# Side-chain swaps in a minibinder against bacterial ribosome-recycling factor

The binder covered a patch of bacterial ribosome-recycling factor made up of strands, loops and a short helix. This surface combined tyrosine rings and prolines, which suit nonpolar packing, with polar side chains and exposed backbone groups available for hydrogen bonds. All structures and binding outcomes described here were computed, and none was measured.

Target sequence: MPERVRKEMVAHMERTLEVLRVSLAKIQTGRANPAMVEDVTVDYYGTPTPLKQLATIAAPDPDLLVVQPYDKTQMGAFEKAILAADLGLNPTSDGRVIRIKVPKLSEERREELIRIIKAKGEEAKVALRNVRREANDKLDRMKDDGEISEDDHHRAREKNDETIREYEKKVDALVEEKSKQLRVI

Starting binder, a 65-residue minibinder: SNQEEFLEFMASLTPEELEELERLRREIRRFHEEGKEPEMRRVLEQLIRVYARYQARFRAAQARQ

Here is the predicted structure of the unmutated complex.
């Protein structure tokens, strides 16, 4: 019975970590990444189609995206679609490829994003502490109802404390990894 | 917006339908890298027909609401 409570707590902590991971992945680092444009919708002969289906997309330099349409007769449709997506990107074409210069983050914006990343990490730790509190409340009720001994209750709460410390370290690692990406110019 | 409606459309596809689109995408890319332009264009046309078919189905389902 205490093991069921711990397994449920761990599953919830894993979901908390995944929410953080997804949230951090959305933060653009000011470096060219094909993901920035791959889902842009192109009106391709009247059919809305994702850019990645119609072109190769590469980032040969940290500040440059290159889009090579499979059908070069539709180059204008691709440029129009990228502009219409309102991503702050200004595509240019030479008739073979579309080049997109990715603007560098200002120092001020980079510092702001680092603060946001750290705040998201702290929010995740608060969520982890709430998950542990819920699990510990369940253990307290089981002890009060006589379902577990005082010794089992104590050991289960100690395991919960060990587990959250491991998850908080995982949060710190995700935050640091993302912050390092922003410090690379 | 067209982008929001397109995202709803994509969310309506089954895992099998999404895999079909991804398979076609991989095939187009392979032919492109191999320089096989006629083959690449044929698969690209097939991909567009599949998208158009699924979008027509999606719009018909929305109209019934």
């Amino acid at each position: 019975m205490p093991e069921r409570v711990r397994k449920e707590m761990v599953a919830h902590m894993e979901r908390t970590l995944e929410v953080l991971r997804v949230s951090l992945a959305k933060i653009q680092t000011g470096r060219a990444n094909p993901a920035m444009v791959e889902d842009v919708t192109v009106d391709y002969y009247g059919t809305p189609t994702p850019l990645k289906q119609l072109a190769t997309i590469a980032a040969p330099d940290p500040d440059l995206l290159v889009v090579q349409p499979y059908d070069k007769t539709q180059m204008g449709a691709f440029e129009k679609a990228i502009l219409a997506a309102d991503l702050g990107l200004n595509p240019t074409s030479d008739g073979r490829v579309i080049r997109i210069k990715v603007p560098k983050l200002s120092e001020e914006r980079r510092e702001e994003l680092i603060r946001i990343i750290k705040a998201k990490g702290e929010e995740a730790k608060v969520a982890l502490r709430n998950v542990r509190r819920e699990a510990n409340d369940k253990l307290d009720r089981m002890k009060d109802d006589g379902e577990i001994s005082e010794d089992d209750h104590h050991r289960a709460r100690e395991k919960n404390d060990e587990t959250i410390r491991e998850y908080e370290k995982k949060v710190d690692a995700l935050v640091e990894e993302k912050s390092k990406q922003l410090r690379v110019i | 917006s067209n982008q929001e409606e397109f995202l709803e459309f994509m969310a309506s596809l089954t895992p099998e339908e999404l895999e079909e689109l991804e398979r076609l995408r991989r095939e187009i890319r392979r032919f492109h890298e191999e320089g096989k332009e006629p083959e690449m264009r044929r698969v690209l046309e097939q991909l567009i027909r599949v998208y158009a078919r699924y979008q027509a189905r999606f719009r018909a389902a929305q109209a019934r609401q």

In the starting model, binder helix 1 lay against target Asp39, Thr41, Pro48 and Pro50. Helix 2 reached target Lys52, Gln53 and Tyr70, while helix 3 ran from Tyr70 and Asp71 past Tyr44 to the stretch between Thr47 and Gln53. Every swap was made in the binder. Each variant was compared with the parent sequence, meaning the best design up to that point.

## Around target Tyr44, Tyr70 and Asp71

The variant I28L/R41Y/L44F was predicted to be deleterious. In the parent sequence, binder Ile28 packed against target Tyr70, binder Arg41 formed a salt bridge with target Asp71, and binder Leu44 lay against target Tyr44. The variant could not be placed on the target with confidence. Two added rings may have crowded this region, but no single swap could be blamed.

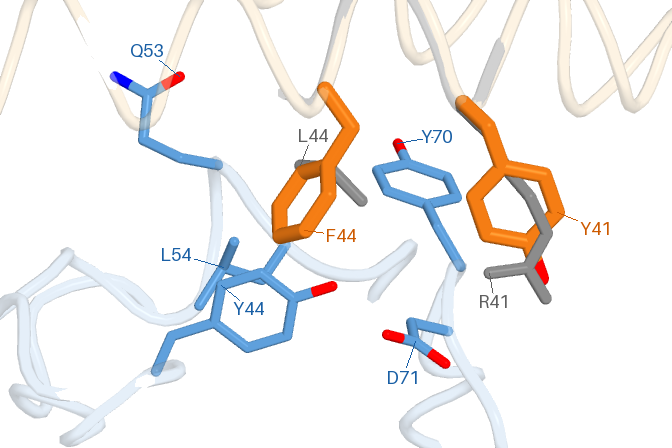
L44F and R41Y overlaid on the parent pose near target Tyr44, Tyr70 and Asp71, with old side chains in gray, new ones in orange and target residues in blue. Each close-up shows one of several predicted models, with close polar atoms joined by dashes; some don't hold up in repeat predictions, and the text doesn't count them.

L44M alone was predicted to be neutral and was not retained. The methionine kept the leucine's contact with target Tyr44 and also reached Tyr70. Its flexible, unbranched chain apparently fitted between the rings, although the extra contact brought no clear gain.

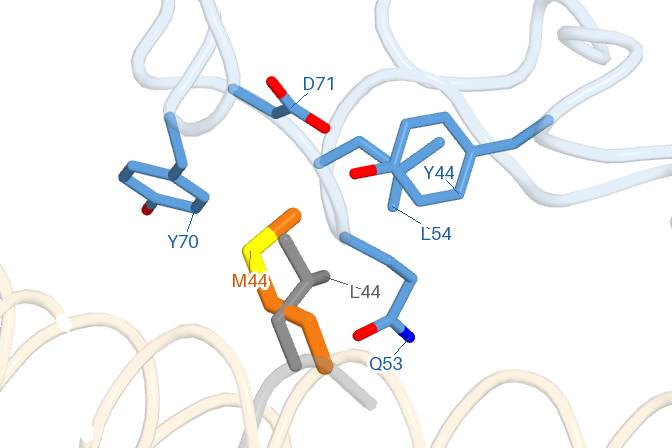
L44M with target Tyr44, Leu54 and Tyr70.

R29E/R41M/E45H was computed to be favorable and became the parent sequence. Binder Met41 packed against target Asp71 in place of the arginine's salt bridge, so that ion pair was dispensable in this combination. Binder position 29 only grazed the target before and after, and position 45 had no persistent contact in either form. Binder Arg25 also lost its packing and backbone hydrogen bond with target Lys52. These contacts did not explain the gain.

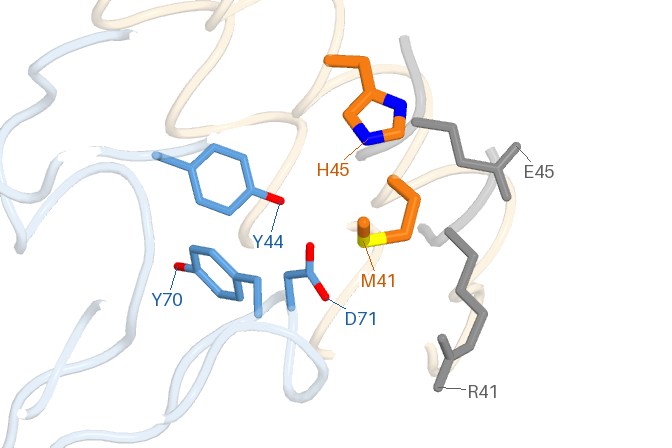
R41M and E45H with target Tyr44, Tyr70 and Asp71.

## Target Gln53 and the flanks of the site

R25L/L47A was strongly deleterious in the prediction. Binder Arg25 and Leu47 had both rested against target Gln53, and with both shortened, no reliable complex was obtained. Leucine lacks the reach and polar tip of arginine, which may matter beside a polar residue, but the two swaps were not separated here.

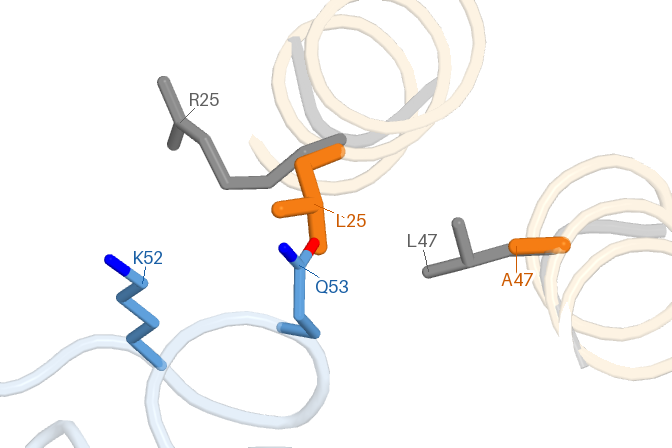
R25L and L47A overlaid on the parent pose beside target Lys52 and Gln53.

Q3G/L44F was also far inferior by the score. Binder Gln3 had hydrogen-bonded to target Thr41 and the backbone of Asp39, and binder Leu44 had packed on target Tyr44. The variant's binding mode was uncertain. Glycine removes the side chain and tends to loosen a helix, while phenylalanine at position 44 had now appeared in two unfavorable variants. Either could have contributed.

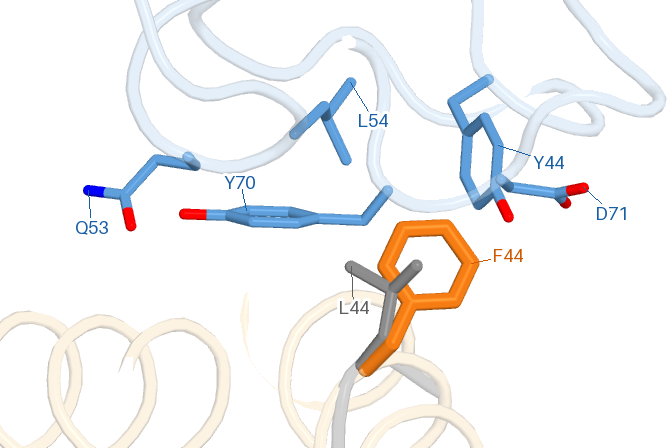
L44F overlaid on the parent pose among target Tyr44, Leu54 and Tyr70.

Q3R/L7I/H32Y left the predicted binding essentially unchanged, and the parent sequence was kept. Where binder His32 had touched only target Tyr70, the tyrosine packed on Thr56, Gln68 and Tyr70 and hydrogen-bonded to Gln68. Binder Arg3 gave up the glutamine's hydrogen bonds for one to the backbone of target Ala85, and binder position 7 stayed clear of the target. A gain at position 32 may have been offset by the other swaps.

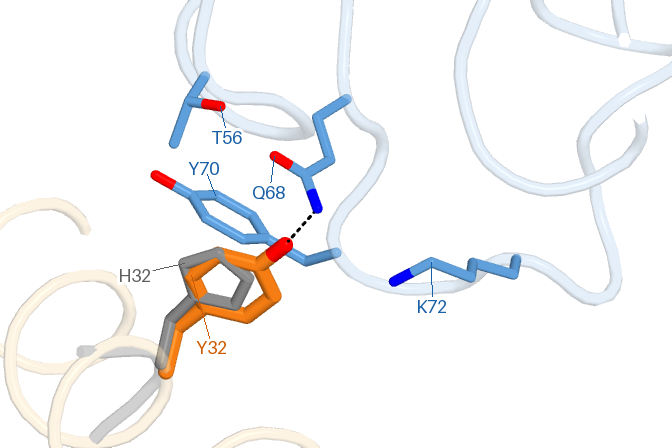
H32Y with target Thr56, Gln68 and Tyr70.

For Q3Y/M41D, the computed effect was strongly unfavorable. No dependable pose emerged to replace one in which binder Gln3 bonded to target Asp39 and Thr41 and binder Met41 packed on target Asp71. An aspartate at binder position 41 would face another negative charge, making repulsion a plausible cause, though the bulky tyrosine could also have interfered.

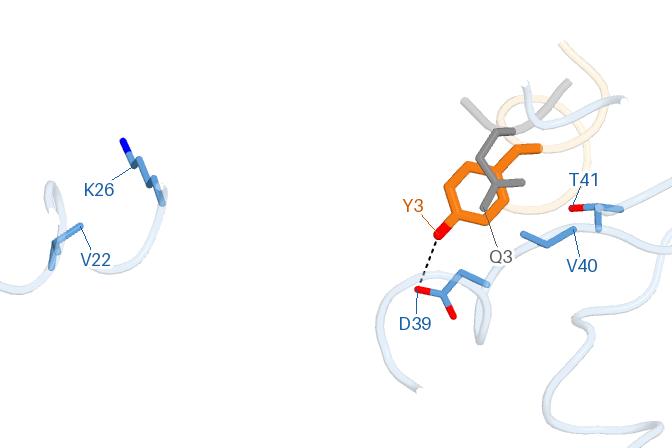
Q3Y near target Asp39, Val40 and Thr41.

## Along target Thr47 to Gln53

F6L/Y51F was predicted to be neutral and was set aside. Binder Phe6 had packed on target Pro48 and Pro50, whereas the leucine touched Thr41 and Pro50. Binder Phe51 kept the tyrosine's packing on target Thr49 and Pro50 but lost all contact with Gln53, including the hydrogen bond. This suggested that the ring mattered more than its hydroxyl.

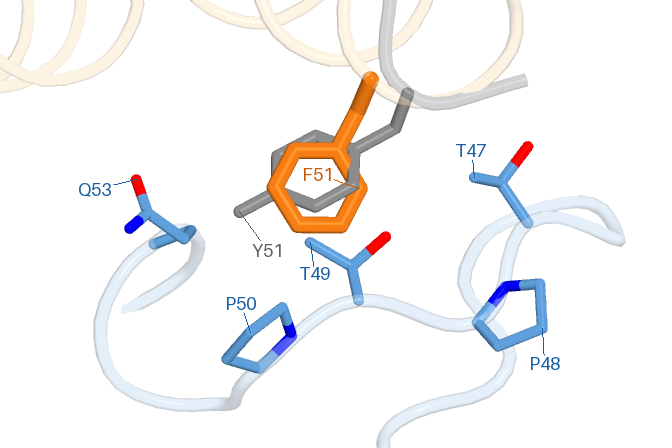
Y51F with target Thr49, Pro50 and Gln53.

L47R/Y51F/Q55E proved far inferior by the score, and its position on the target was unresolved. In the parent sequence, binder Leu47 and Tyr51 contacted target Gln53, and binder Gln55 hydrogen-bonded to the backbone of target Pro48. Because Y51F had been tolerated in the preceding variant, the two new charges were the likelier cause. Arginine is much longer than leucine, and a charged glutamate cannot donate a hydrogen bond to a backbone carbonyl as glutamine can.

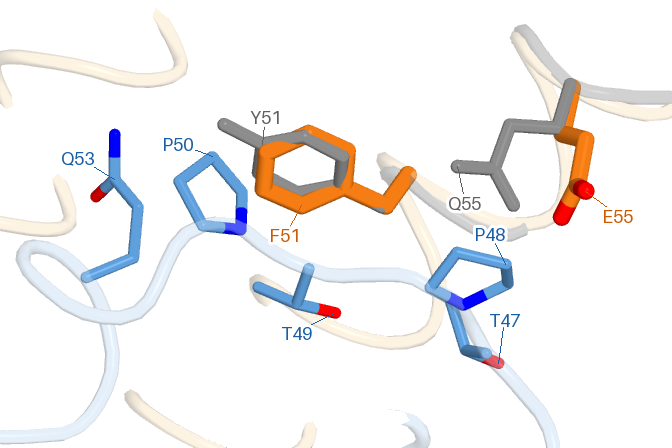
Y51F and Q55E overlaid on the parent pose along target Pro48, Thr49, Pro50 and Gln53.

H32F/I48V was predicted to be beneficial, and both swaps were carried forward. Binder Phe32 extended the histidine's contact with target Tyr70 to Thr56 and Gln68, much as tyrosine had. The smaller binder Val48 stayed on target Tyr44 and Thr47 but no longer reached Thr49. Binder Leu44 left target Tyr44 and now lay against Leu54 and Tyr70. Broader aromatic packing and a slight resettling of helix 3 were both possible sources of the gain.

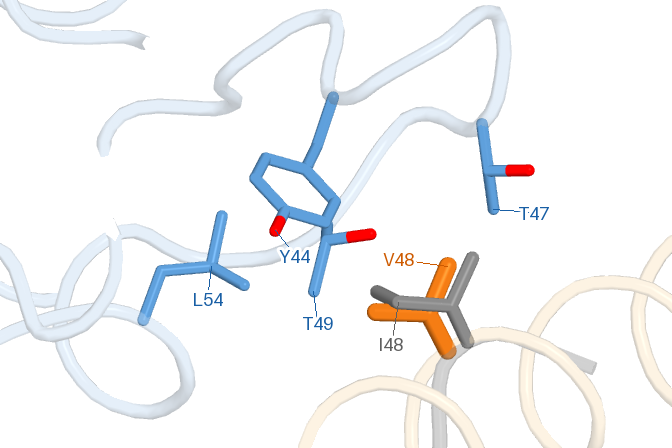
I48V with target Tyr44, Thr47 and Thr49.

## Positions outside the contact surface

F9V/P38D was computed to be strongly unfavorable. Neither binder position made lasting contact with the target before or after the swaps, yet binder Tyr51 lost its packing on target Thr49 and Gln53 and its hydrogen bond to Gln53. The effect was presumably indirect, perhaps through altered packing among the binder's own helices.

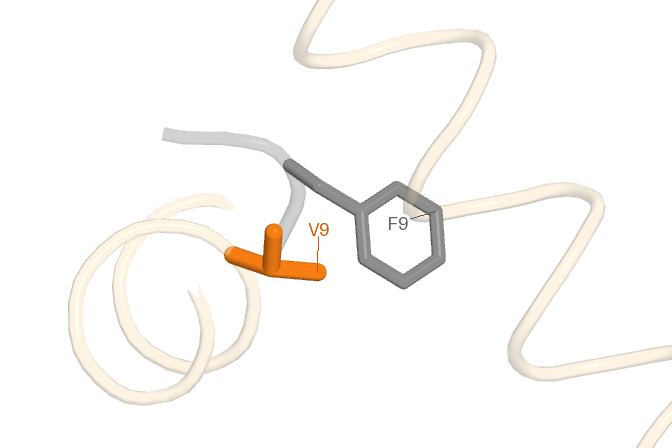
F9V, with no target residue near enough to be drawn.

## Helix 3 facing target Tyr44, Gln53 and Leu54

L44M, applied to the current parent sequence, was inferior by the score. The methionine preserved the leucine's contacts with target Leu54 and Tyr70 and added Tyr44, so the contacts did not account for the decline. The same swap had been neutral in the starting design, indicating that its effect depended on the surrounding sequence.

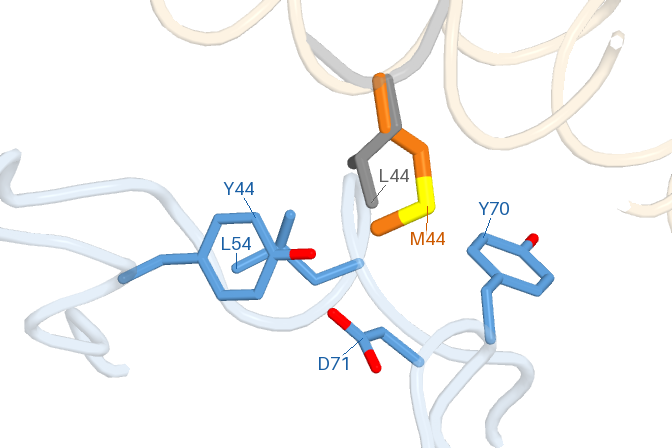
L44M near target Tyr44, Leu54 and Tyr70, with the parent binder overlaid on the variant's pose.

With L44Y/Y51D, the prediction was strongly deleterious and gave no trustworthy complex. Binder Leu44 had packed on target Leu54 and Tyr70, and binder Tyr51 had covered target Thr49, Pro50 and Gln53. Aspartate would put a short, charged group where a ring had lain. This was also another unfavorable variant with an aromatic residue at position 44, although such a swap was never tested alone.

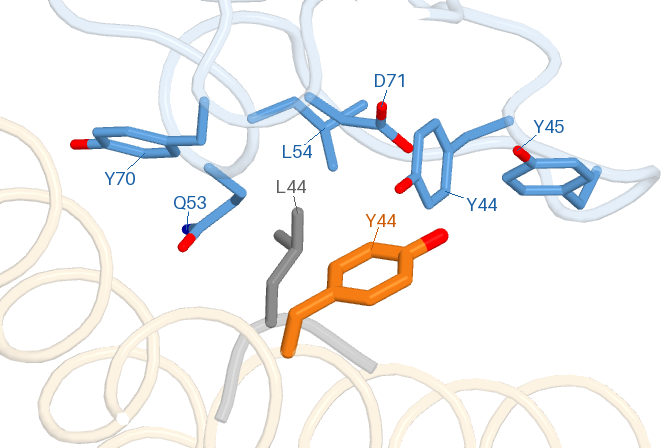
L44Y overlaid on the parent pose among target Tyr44, Leu54 and Tyr70.

The single swap L47F was computed to be strongly unfavorable. Binder Leu47 had packed against target Gln53, and phenylalanine there was enough to leave the pose uncertain. The likely explanation was too little room for a large, rigid ring, consistent with the earlier result for the variant containing L47R.

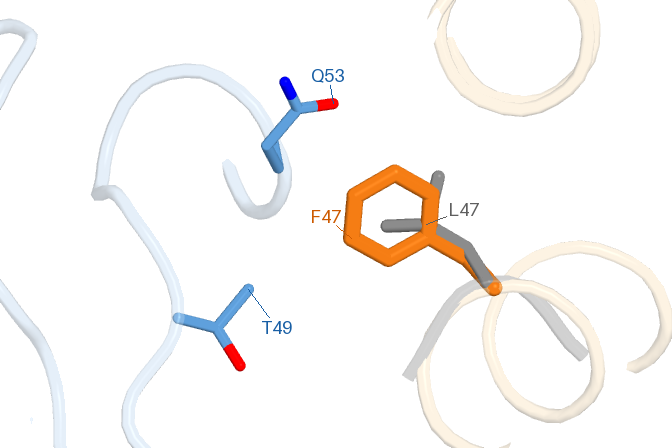
L47F overlaid on the parent pose beside target Thr49 and Gln53.

L44M/L47A was superior by the score and was adopted as the parent sequence. Binder Met44 added target Tyr44 to the leucine's contacts with Leu54 and Tyr70, while binder Ala47 only brushed target Gln53. Elsewhere in the binder, Leu21 gained a backbone hydrogen bond with target Gln53, Arg25 packed on target Lys52 again, and His45 hydrogen-bonded to target Tyr44.

Since L44M alone had been unfavorable on the same parent, adding L47A made the difference, possibly by letting the helices settle closer to the target. Alanine was therefore not harmful in itself, and the earlier R25L/L47A result may have reflected the loss of Arg25 or the different background.

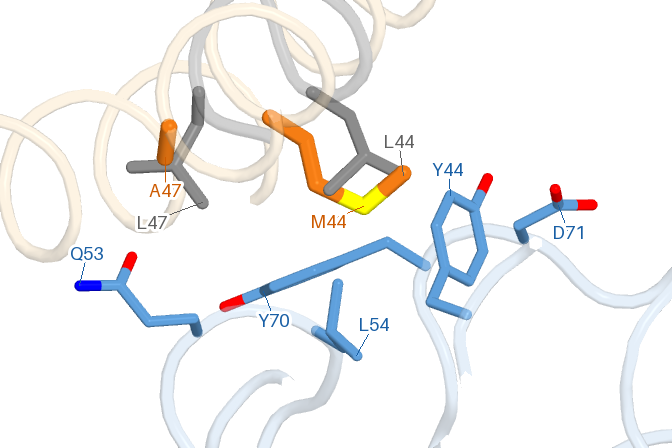
L44M and L47A with target Tyr44, Gln53, Leu54 and Tyr70.

## The rim of target Tyr70

Q3L/M40S was predicted to be deleterious. Binder position 3 had no stable target contact in this parent or in the variant. Binder Met40 had packed on target Tyr70, which the short, polar serine scarcely reached. Binder Met41 gained contact with that ring, and binder Gln55 lost its packing on target Pro48. Reduced nonpolar cover from position 40 was the more direct explanation, although it was not isolated.

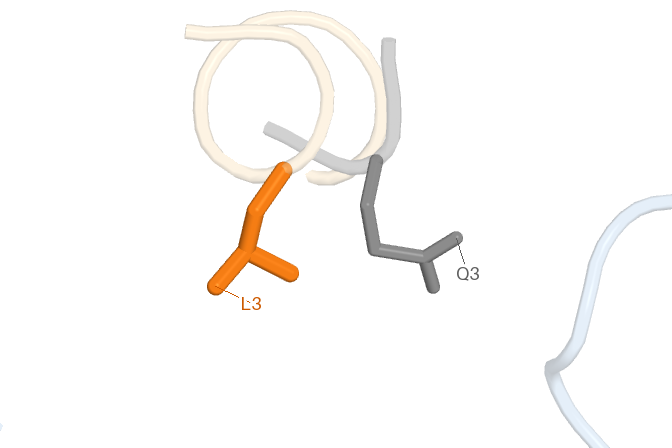
Q3L, with the parent binder overlaid on the variant's pose and no target residue near enough to be drawn.

I28T was computed to be favorable and was retained. Like the isoleucine, binder Thr28 packed against target Tyr70. Threonine keeps the branched shape while being smaller and more polar, which may suit the edge of a tyrosine, but the contacts showed no clear reason for the gain.

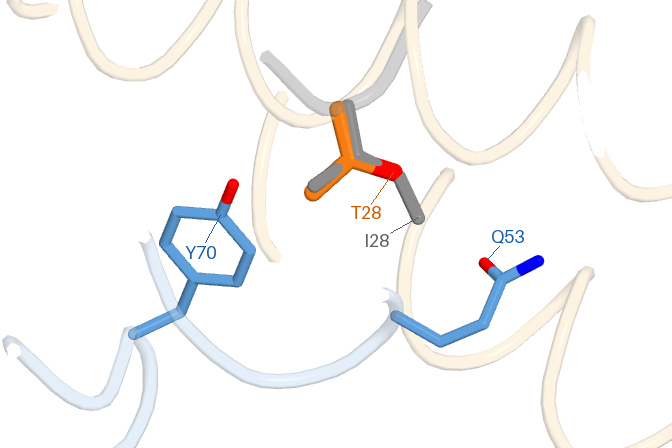
I28T with target Gln53 and Tyr70.

## The resulting interface

The best design overall carried I28T/R29E/H32F/R41M/L44M/E45H/L47A/I48V. It was far superior to the starting design by the score, and its interface was predicted with confidence.

Final binder: SNQEEFLEFMASLTPEELEELERLRRETERFFEEGKEPEMMRVMHQAVRVYARYQARFRAAQARQ

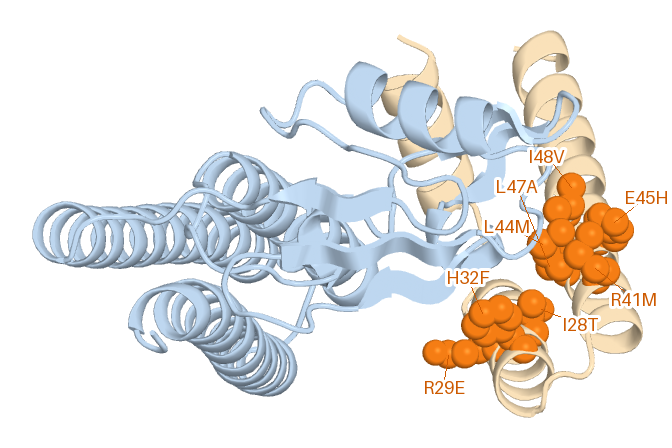
The final complex, with the target in pale blue, the binder in pale orange and the side chains that differ from the start as orange spheres.

The predictions favored enclosing target Tyr70 with binder Thr28, Phe32, Met40 and Met44, the ring at position 32 also covering target Thr56 and Gln68. Against target Tyr44, they favored a flexible methionine at binder position 44, provided position 47 was small, alongside a compact Val48 and a hydrogen-bonding His45. Uncharged Met41 was sufficient beside target Asp71.

Along target Pro48 to Gln53, the favored binder kept an aromatic ring at position 51, a hydrogen-bonding glutamine at 55 and a long, polar arginine at 25. Binder Phe6 packed on the target's prolines, and binder Gln3 bonded to target Asp39 and Thr41, although neither was shown to be essential.

The clearest feature to avoid was a bulky residue at binder position 47. On the evidence of combined swaps only, the predictions also disfavored aromatic residues at 44, acidic residues at 41, 51 or 55, a short polar residue at 40, and the paired change of Phe9 and Pro38 outside the contact surface.